Engineer: The target is ribonuclease VapC9, from an unclassified member of the ANME-2 cluster.

Target sequence: MKVIIDTNAFMIPVQFGVNIFSELERLGYKDHIAPSSVVRELKGLKMLSKGKDKLAANAGFTLSGECRQVITEGPADDAIVELAIEESCAVLTNDKELQERLANKNVAVVYLRGKTHLEIK

Starting minibinder: SRARRILKRITFGLIDAIDELMRALGPSPAGERIIDELVRAVIFGFPRADRRIRAIDAARERRRNGEPQ

Modelled complex:
Amino acid sequence: MKVIIDTNAFMIPVQFGVNIFSELERLGYKDHIAPSSVVRELKGLKMLSKGKDKLAANAGFTLSGECRQVITEGPADDAIVELAIEESCAVLTNDKELQERLANKNVAVVYLRGKTHLEIK
Amino acid sequence: SRARRILKRITFGLIDAIDELMRALGPSPAGERIIDELVRAVIFGFPRADRRIRAIDAARERRRNGEPQ
């Protein structure tokens, strides 16, 4: 099964100490997708943020390099929704507005529960 | 488990120390490479250690289930 990882979700390992790839594989998601719009956003955060936010973005950008990159255009949220429909993918995100957009399109949502593990919504 | 909680504390302590080092080094290409290398060590090392601790925990659980208490 395929899963797209949101920008903020790439920062979960540093922010909460959760191995998102191990958790995604436990849930059956072995094809991890990083849209190029998300990778670009992580690089921007790495360059512009300070302190621990910069470290979280640095880690997130590095982790995105372990994923299959798919070229996308425009804002990351719009790119995620379009790509999820095109490739019949789930999306890992804790952004409630994005979760609602995905649910309205019948896209499976994975999210961080209790700051400890991933669940399918 | 207690071991996994300790690993998380160590990991967050390392992130704090890397933040302090980053500020001490200031902006420079050489300093950024050092920070990148340390971040990589933490983000790839933590999952390895956590996976091994979970394997130890699982082995302990199998022994408890196989030996009535």

Analyst: All structures and changes in binding here are computed, not measured.

Engineer: Tell me what the binder edit Asp36→Ala does to predicted affinity for the target.

Analyst: Lowers it sharply. In the reference, our best design so far, Asp36 on the second helix forms a salt bridge with target Lys46 and a hydrogen bond with target Asn58. Alanine can make neither, which probably explains why the variant has no reliable binding position.

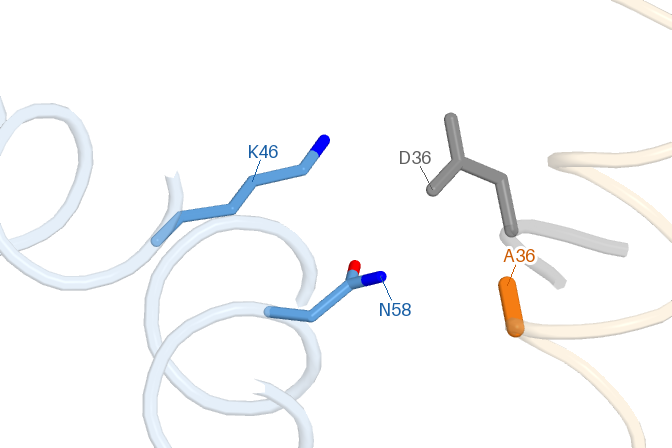
Asp36→Ala overlaid on the reference pose near target Lys46 and Asn58, with the old side chain gray, the new one orange and target residues blue. The close-ups each come from a single predicted structure, whose polar contacts are dashed; the discussion ignores those that don't recur across predictions.

Engineer: Is predicted binding worse or better with Phe46→Lys?

Analyst: Much worse. The binder's Phe46, also on the second helix, rests against Gly17 in a target loop. Glycine leaves the backbone exposed for a flat ring to cover, and a flexible, charged lysine is likely a poor substitute. The variant's placement is uncertain.

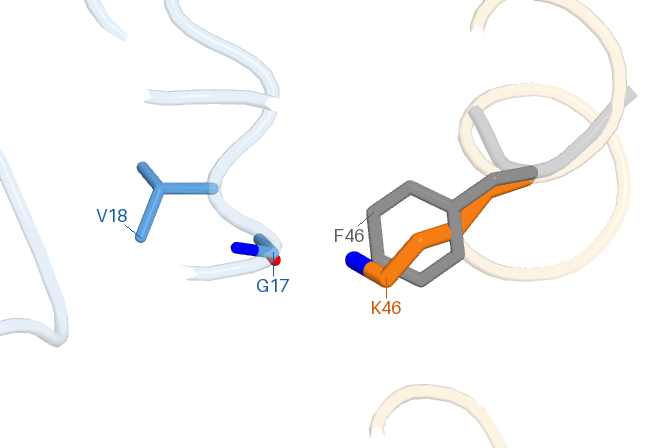
Phe46→Lys overlaid on the reference pose, with target Gly17 and Val18.

Engineer: Give me a call on Arg40→Gln with Phe46→Gln: keep, cut, or indifferent?

Analyst: Cut; predicted binding falls steeply, and no dependable complex emerges. The pair shortens the second-helix side chain lying against target Thr62 and again takes the ring off target Gly17. Two polar replacements for Phe46 suggest that the ring matters, though Arg40→Gln may share the blame here.

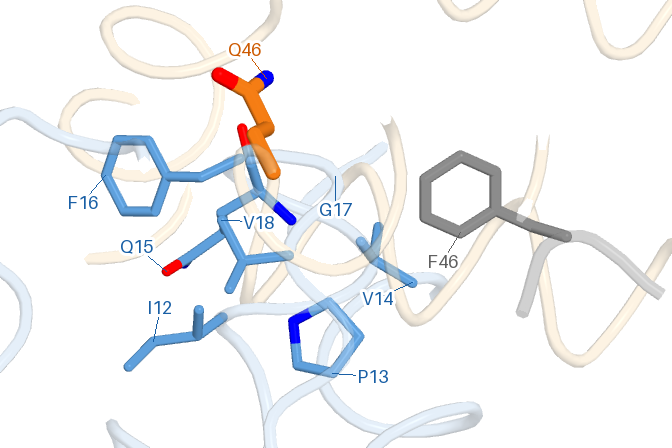
Phe46→Gln overlaid on the reference pose, beside the target stretch from Ile12 to Val18.

Engineer: Weaker or stronger: the binder with Glu32→Asp and Val39→Pro?

Analyst: Far weaker in the prediction, with the docking in doubt. Glu32 only grazes target Lys54, whereas Val39 nestles against target Asn58 and Ala59. Proline lacks the backbone hydrogen a helix needs, so I suspect it distorts the second helix, but the edits aren't separated.

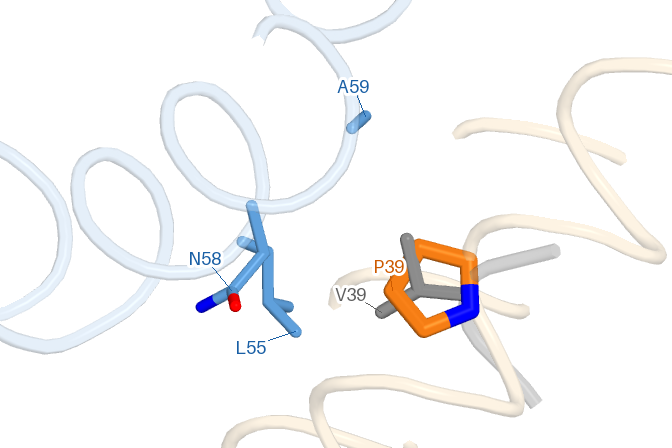
Val39→Pro with target Leu55, Asn58 and Ala59.

Engineer: What do Asp16→Gly and Asp19→Arg together do to predicted affinity?

Analyst: Lower it greatly. Both sit on the binder's first helix, where Asp16 pairs with target Lys52 and Asp19 lies against target Gly51 and Lys52. The variant has no trustworthy fit. Removing both acids and putting a positive charge near that lysine plausibly turns attraction into repulsion, and glycine may also loosen the helix.

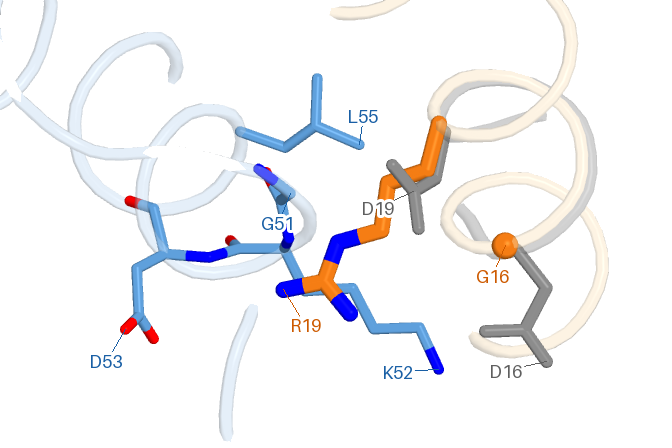
Asp16→Gly and Asp19→Arg overlaid on the reference pose, with target Gly51, Lys52, Asp53 and Leu55.

Engineer: Is binding expected to be worse or better with Ile43→Pro?

Analyst: Worse by a wide margin. Ile43, on the binder's second helix, fits against Ala59, Thr62 and Leu63 on a target helix, a largely nonpolar patch. Proline probably both covers it poorly and bends the binder, although the complex is too uncertain to show that.

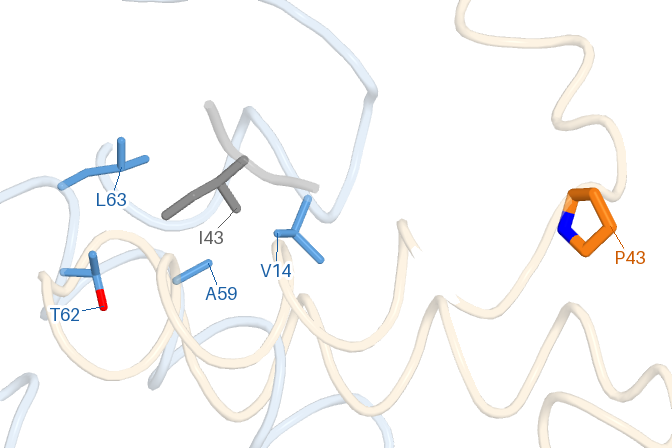
Ile43→Pro overlaid on the reference pose, with target Val14, Ala59, Thr62 and Leu63.

Engineer: Your call on Asp36→Asn with Arg54→Ala: keep, cut, or indifferent?

Analyst: Cut; computed binding is much poorer, and the binder finds no clear seat. Asparagine keeps aspartate's size but lacks the charge to pair with target Lys46. That hints that charge matters, but alanine also removes the second-helix arginine that hydrogen-bonds to target Ser22.

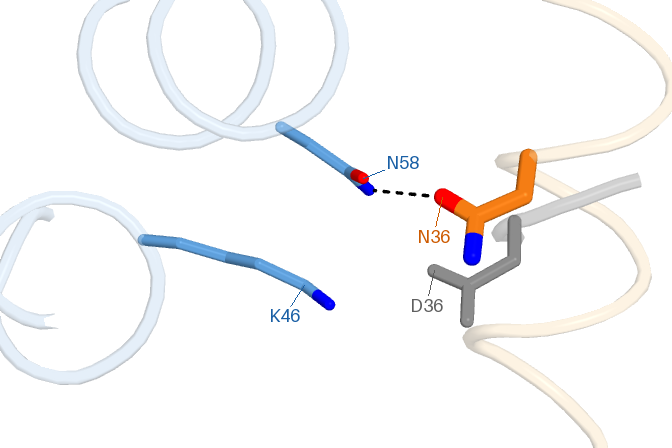
Asp36→Asn with target Lys46 and Asn58.

Engineer: Weaker or stronger with Ile18→Trp and Ile35→Val?

Analyst: Much weaker, as modelled. Ile18 on the first helix leans on target Leu55, while Ile35 on the second just brushes target Leu55 and Asn58. Tryptophan may be too bulky there, but with two edits and no credible arrangement, that is only a guess.

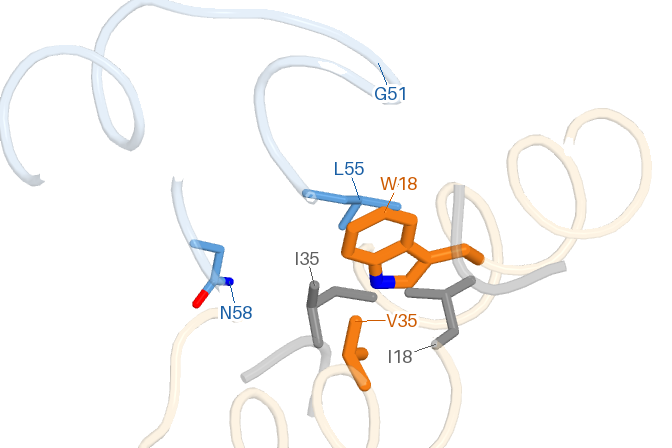
Ile18→Trp and Ile35→Val overlaid on the reference pose, with target Gly51, Leu55 and Asn58.

Engineer: Tell me what Ile43→Tyr does to predicted affinity.

Analyst: Lowers it heavily, leaving the binding mode unresolved. Tyrosine suits a helix better than proline, yet it too fares badly as a lone edit. I infer that the patch at target Ala59, Thr62 and Leu63 is selective about shape and suits a compact hydrocarbon over a long ring with a hydroxyl.

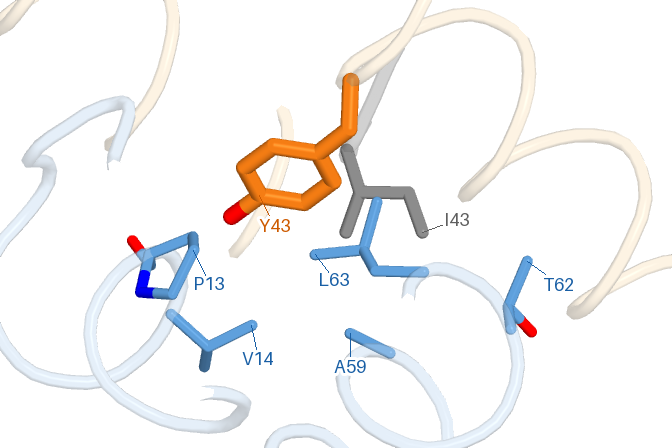
Ile43→Tyr with target Pro13, Val14, Ala59, Thr62 and Leu63.

Engineer: Worse or better with Ile35→Thr and Asp36→Tyr?

Analyst: Predicted to be far worse, without a convincing complex. Threonine shrinks a residue that scarcely reaches the target, while tyrosine replaces the acid serving target Lys46 and Asn58 with a neutral ring. Given the alanine result, position 36 is the likelier cause.

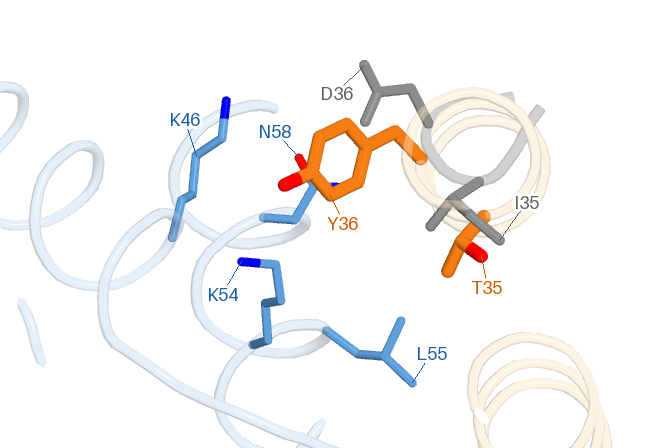
Ile35→Thr and Asp36→Tyr with target Lys46, Lys54, Leu55 and Asn58.

Engineer: Keep, cut, or indifferent on Phe12→Tyr with Arg54→Leu?

Analyst: Cut; predicted binding drops a long way. Phe12 on the first helix lies against target Gln15 and Phe16. Tyrosine instead touches target Phe16 and Gly17 and hydrogen-bonds to their backbone, and binder Glu32 gains a salt bridge with target Lys54. Leucine loses arginine's bond to target Ser22 and makes no lasting contact. These changes don't readily explain so large a drop, but they show that added hydrogen bonds don't guarantee a better design.

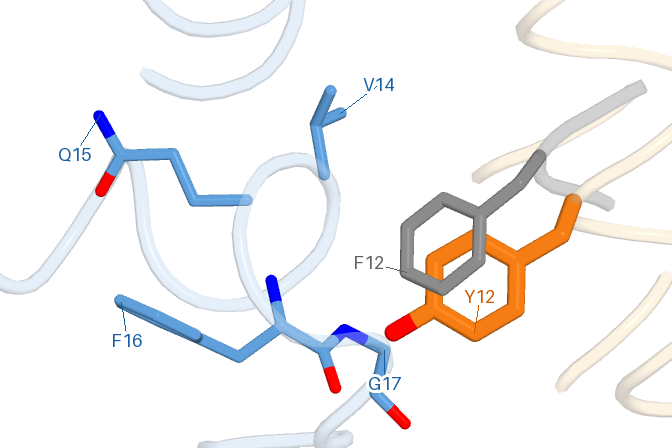
Phe12→Tyr with target Val14, Gln15, Phe16 and Gly17.

Engineer: Weaker or stronger: the binder with Asp36→Glu and Ile43→Val?

Analyst: Expected to be much weaker, and it can't be placed with any certainty. Glutamate keeps the charge but adds a carbon, perhaps misaligning it with target Lys46 and Asn58. Valine offers one carbon less to target Ala59, Thr62 and Leu63. At least one of these conservative edits seems poorly tolerated.

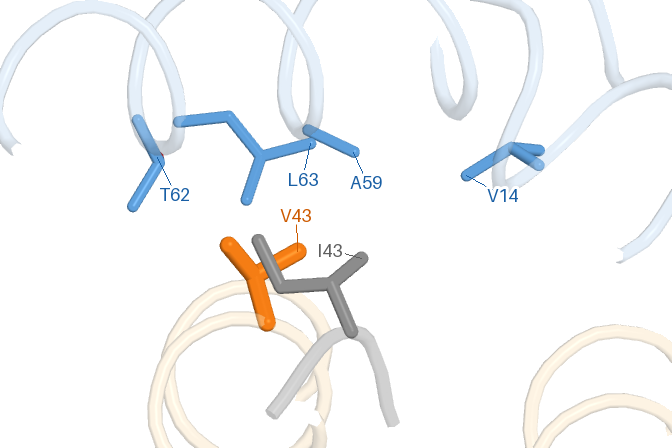
Ile43→Val with target Val14, Ala59, Thr62 and Leu63.

Engineer: What happens to predicted affinity with Lys8→Tyr and Ile35→Met?

Analyst: It falls sharply. Lys8 on the first helix lies against target Gly17, and tyrosine puts a stiff ring in place of that flexible chain. Methionine offers a longer, still nonpolar group near target Leu55 and Asn58. The docking is unreliable, so the contacts don't explain the loss.

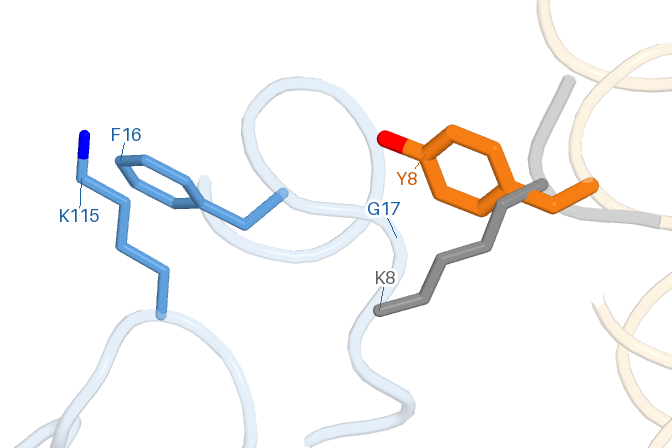
Lys8→Tyr overlaid on the reference pose, with target Phe16, Gly17 and Lys115.

Engineer: Is modelled binding worse or better with Asp19→His and Gly31→Ala?

Analyst: Far worse, with no well-defined placement. Histidine removes a negative charge beside target Gly51 and Lys52, which may be costly. Gly31 on the second helix has no consistent target contact, but a methyl group there could disturb the binder's own fold.

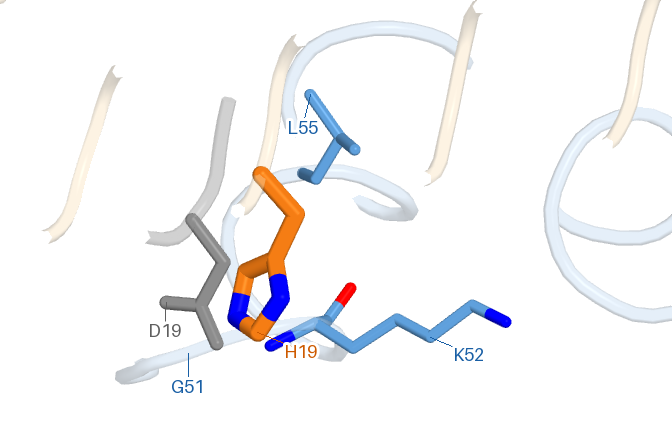
Asp19→His with target Gly51, Lys52 and Leu55.

Engineer: Give me a call on Ile18→Asp with Ile43→Leu.

Analyst: Cut; predicted binding worsens greatly, and the orientation is uncertain. Aspartate puts a charge where isoleucine met the greasy target Leu55, and burying a charge is usually expensive. Leucine changes the branching presented to target Ala59, Thr62 and Leu63. Either could be responsible, so the starting design remains the reference.

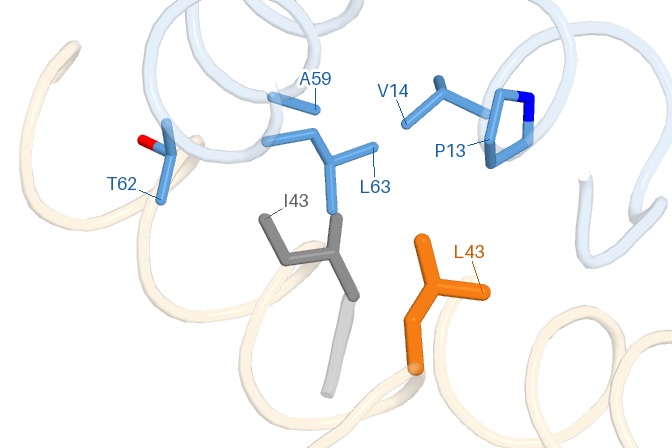
Ile43→Leu overlaid on the reference pose, with target Pro13, Val14, Ala59, Thr62 and Leu63.

Engineer: Weaker or stronger: the binder with Ile35→Glu?

Analyst: Stronger in the prediction, so this becomes the reference. Where isoleucine only skimmed target Leu55 and Asn58, glutamate lies against Leu55, hydrogen-bonds to Asn58 and forms a salt bridge with target Lys54. Its carbon stem and charged tip seem to suit this mixed surface. The earlier valine, threonine and methionine lacked that charge, though each came with another edit.

Elsewhere, binder Glu32 also pairs with target Lys54 and binder Phe12 reaches target Gly17, while binder Met22 loses touch with target Gly51 and Leu55.

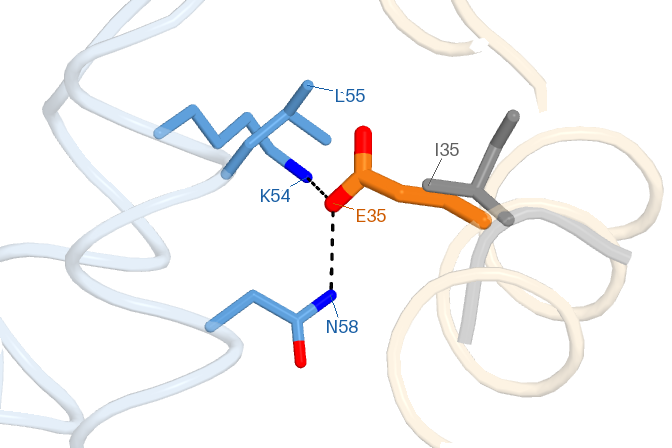
Ile35→Glu with target Lys54, Leu55 and Asn58.

Engineer: Tell me what adding Phe44→Tyr and Pro47→Phe does to predicted affinity.

Analyst: Raises it greatly, and both carry forward. On the second helix, Tyr44 keeps phenylalanine's contacts with target Thr62 and Glu66 and adds a hydrogen bond to Glu66. Pro47 touched only target Asn19, whereas Phe47 also reaches target Pro13, Phe21 and Leu63. Binder Phe46 now meets target Val18, binder Asp50 hydrogen-bonds to target Asn19, and binder Glu35 lies against target Lys54.

Covering that nonpolar patch probably helps, and removing proline may steady the helix, but I can't divide the credit between the edits.

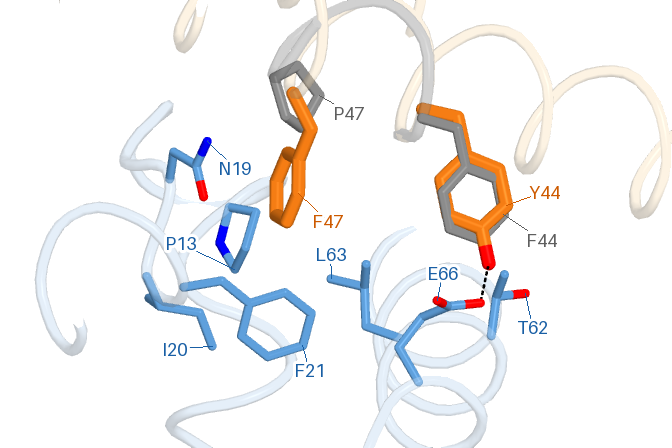
Phe44→Tyr and Pro47→Phe with target Pro13, Asn19, Ile20, Phe21, Thr62, Leu63 and Glu66.

Engineer: Which design is best overall?

Analyst: The one carrying Ile35→Glu, Phe44→Tyr and Pro47→Phe. It is predicted to bind far better than the start, with a confidently modelled interface.

Final sequence: SRARRILKRITFGLIDAIDELMRALGPSPAGERIEDELVRAVIYGFFRADRRIRAIDAARERRRNGEPQ

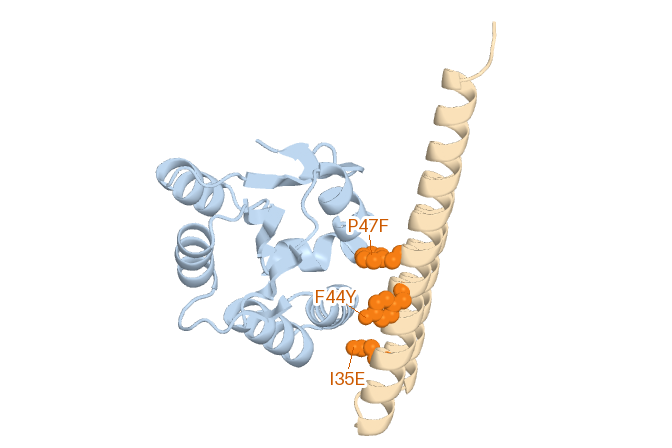
The whole final complex, with the target pale blue, the binder pale orange and side chains that differ from the start as orange spheres.

Engineer: So what does this target want from a binder?

Analyst: The predictions favor acids facing its lysines: binder Asp16 and Asp19 by target Lys52, binder Glu32 and Glu35 by target Lys54, and binder Asp36 by target Lys46 and Asn58. Lone edits support positions 35 and 36 most directly.

They also favor closely fitted nonpolar groups. Binder Ile18, Val39 and Ile43 follow the target helix from Leu55 to Leu63, and binder Phe12, Phe46 and Phe47 cover the region from target Pro13 to Phe21. Binder Tyr44 adds a hydroxyl for target Glu66. Binder Arg54 ends up pairing with target Glu23, though it sits near the like-charged target Arg26.

The predictions argue against stripping away those acids, putting proline into the second helix's binding face, or making binder positions 18 and 46 polar. They also discourage replacing Asp36 or Ile43, where even close relatives fared badly, albeit only in paired edits.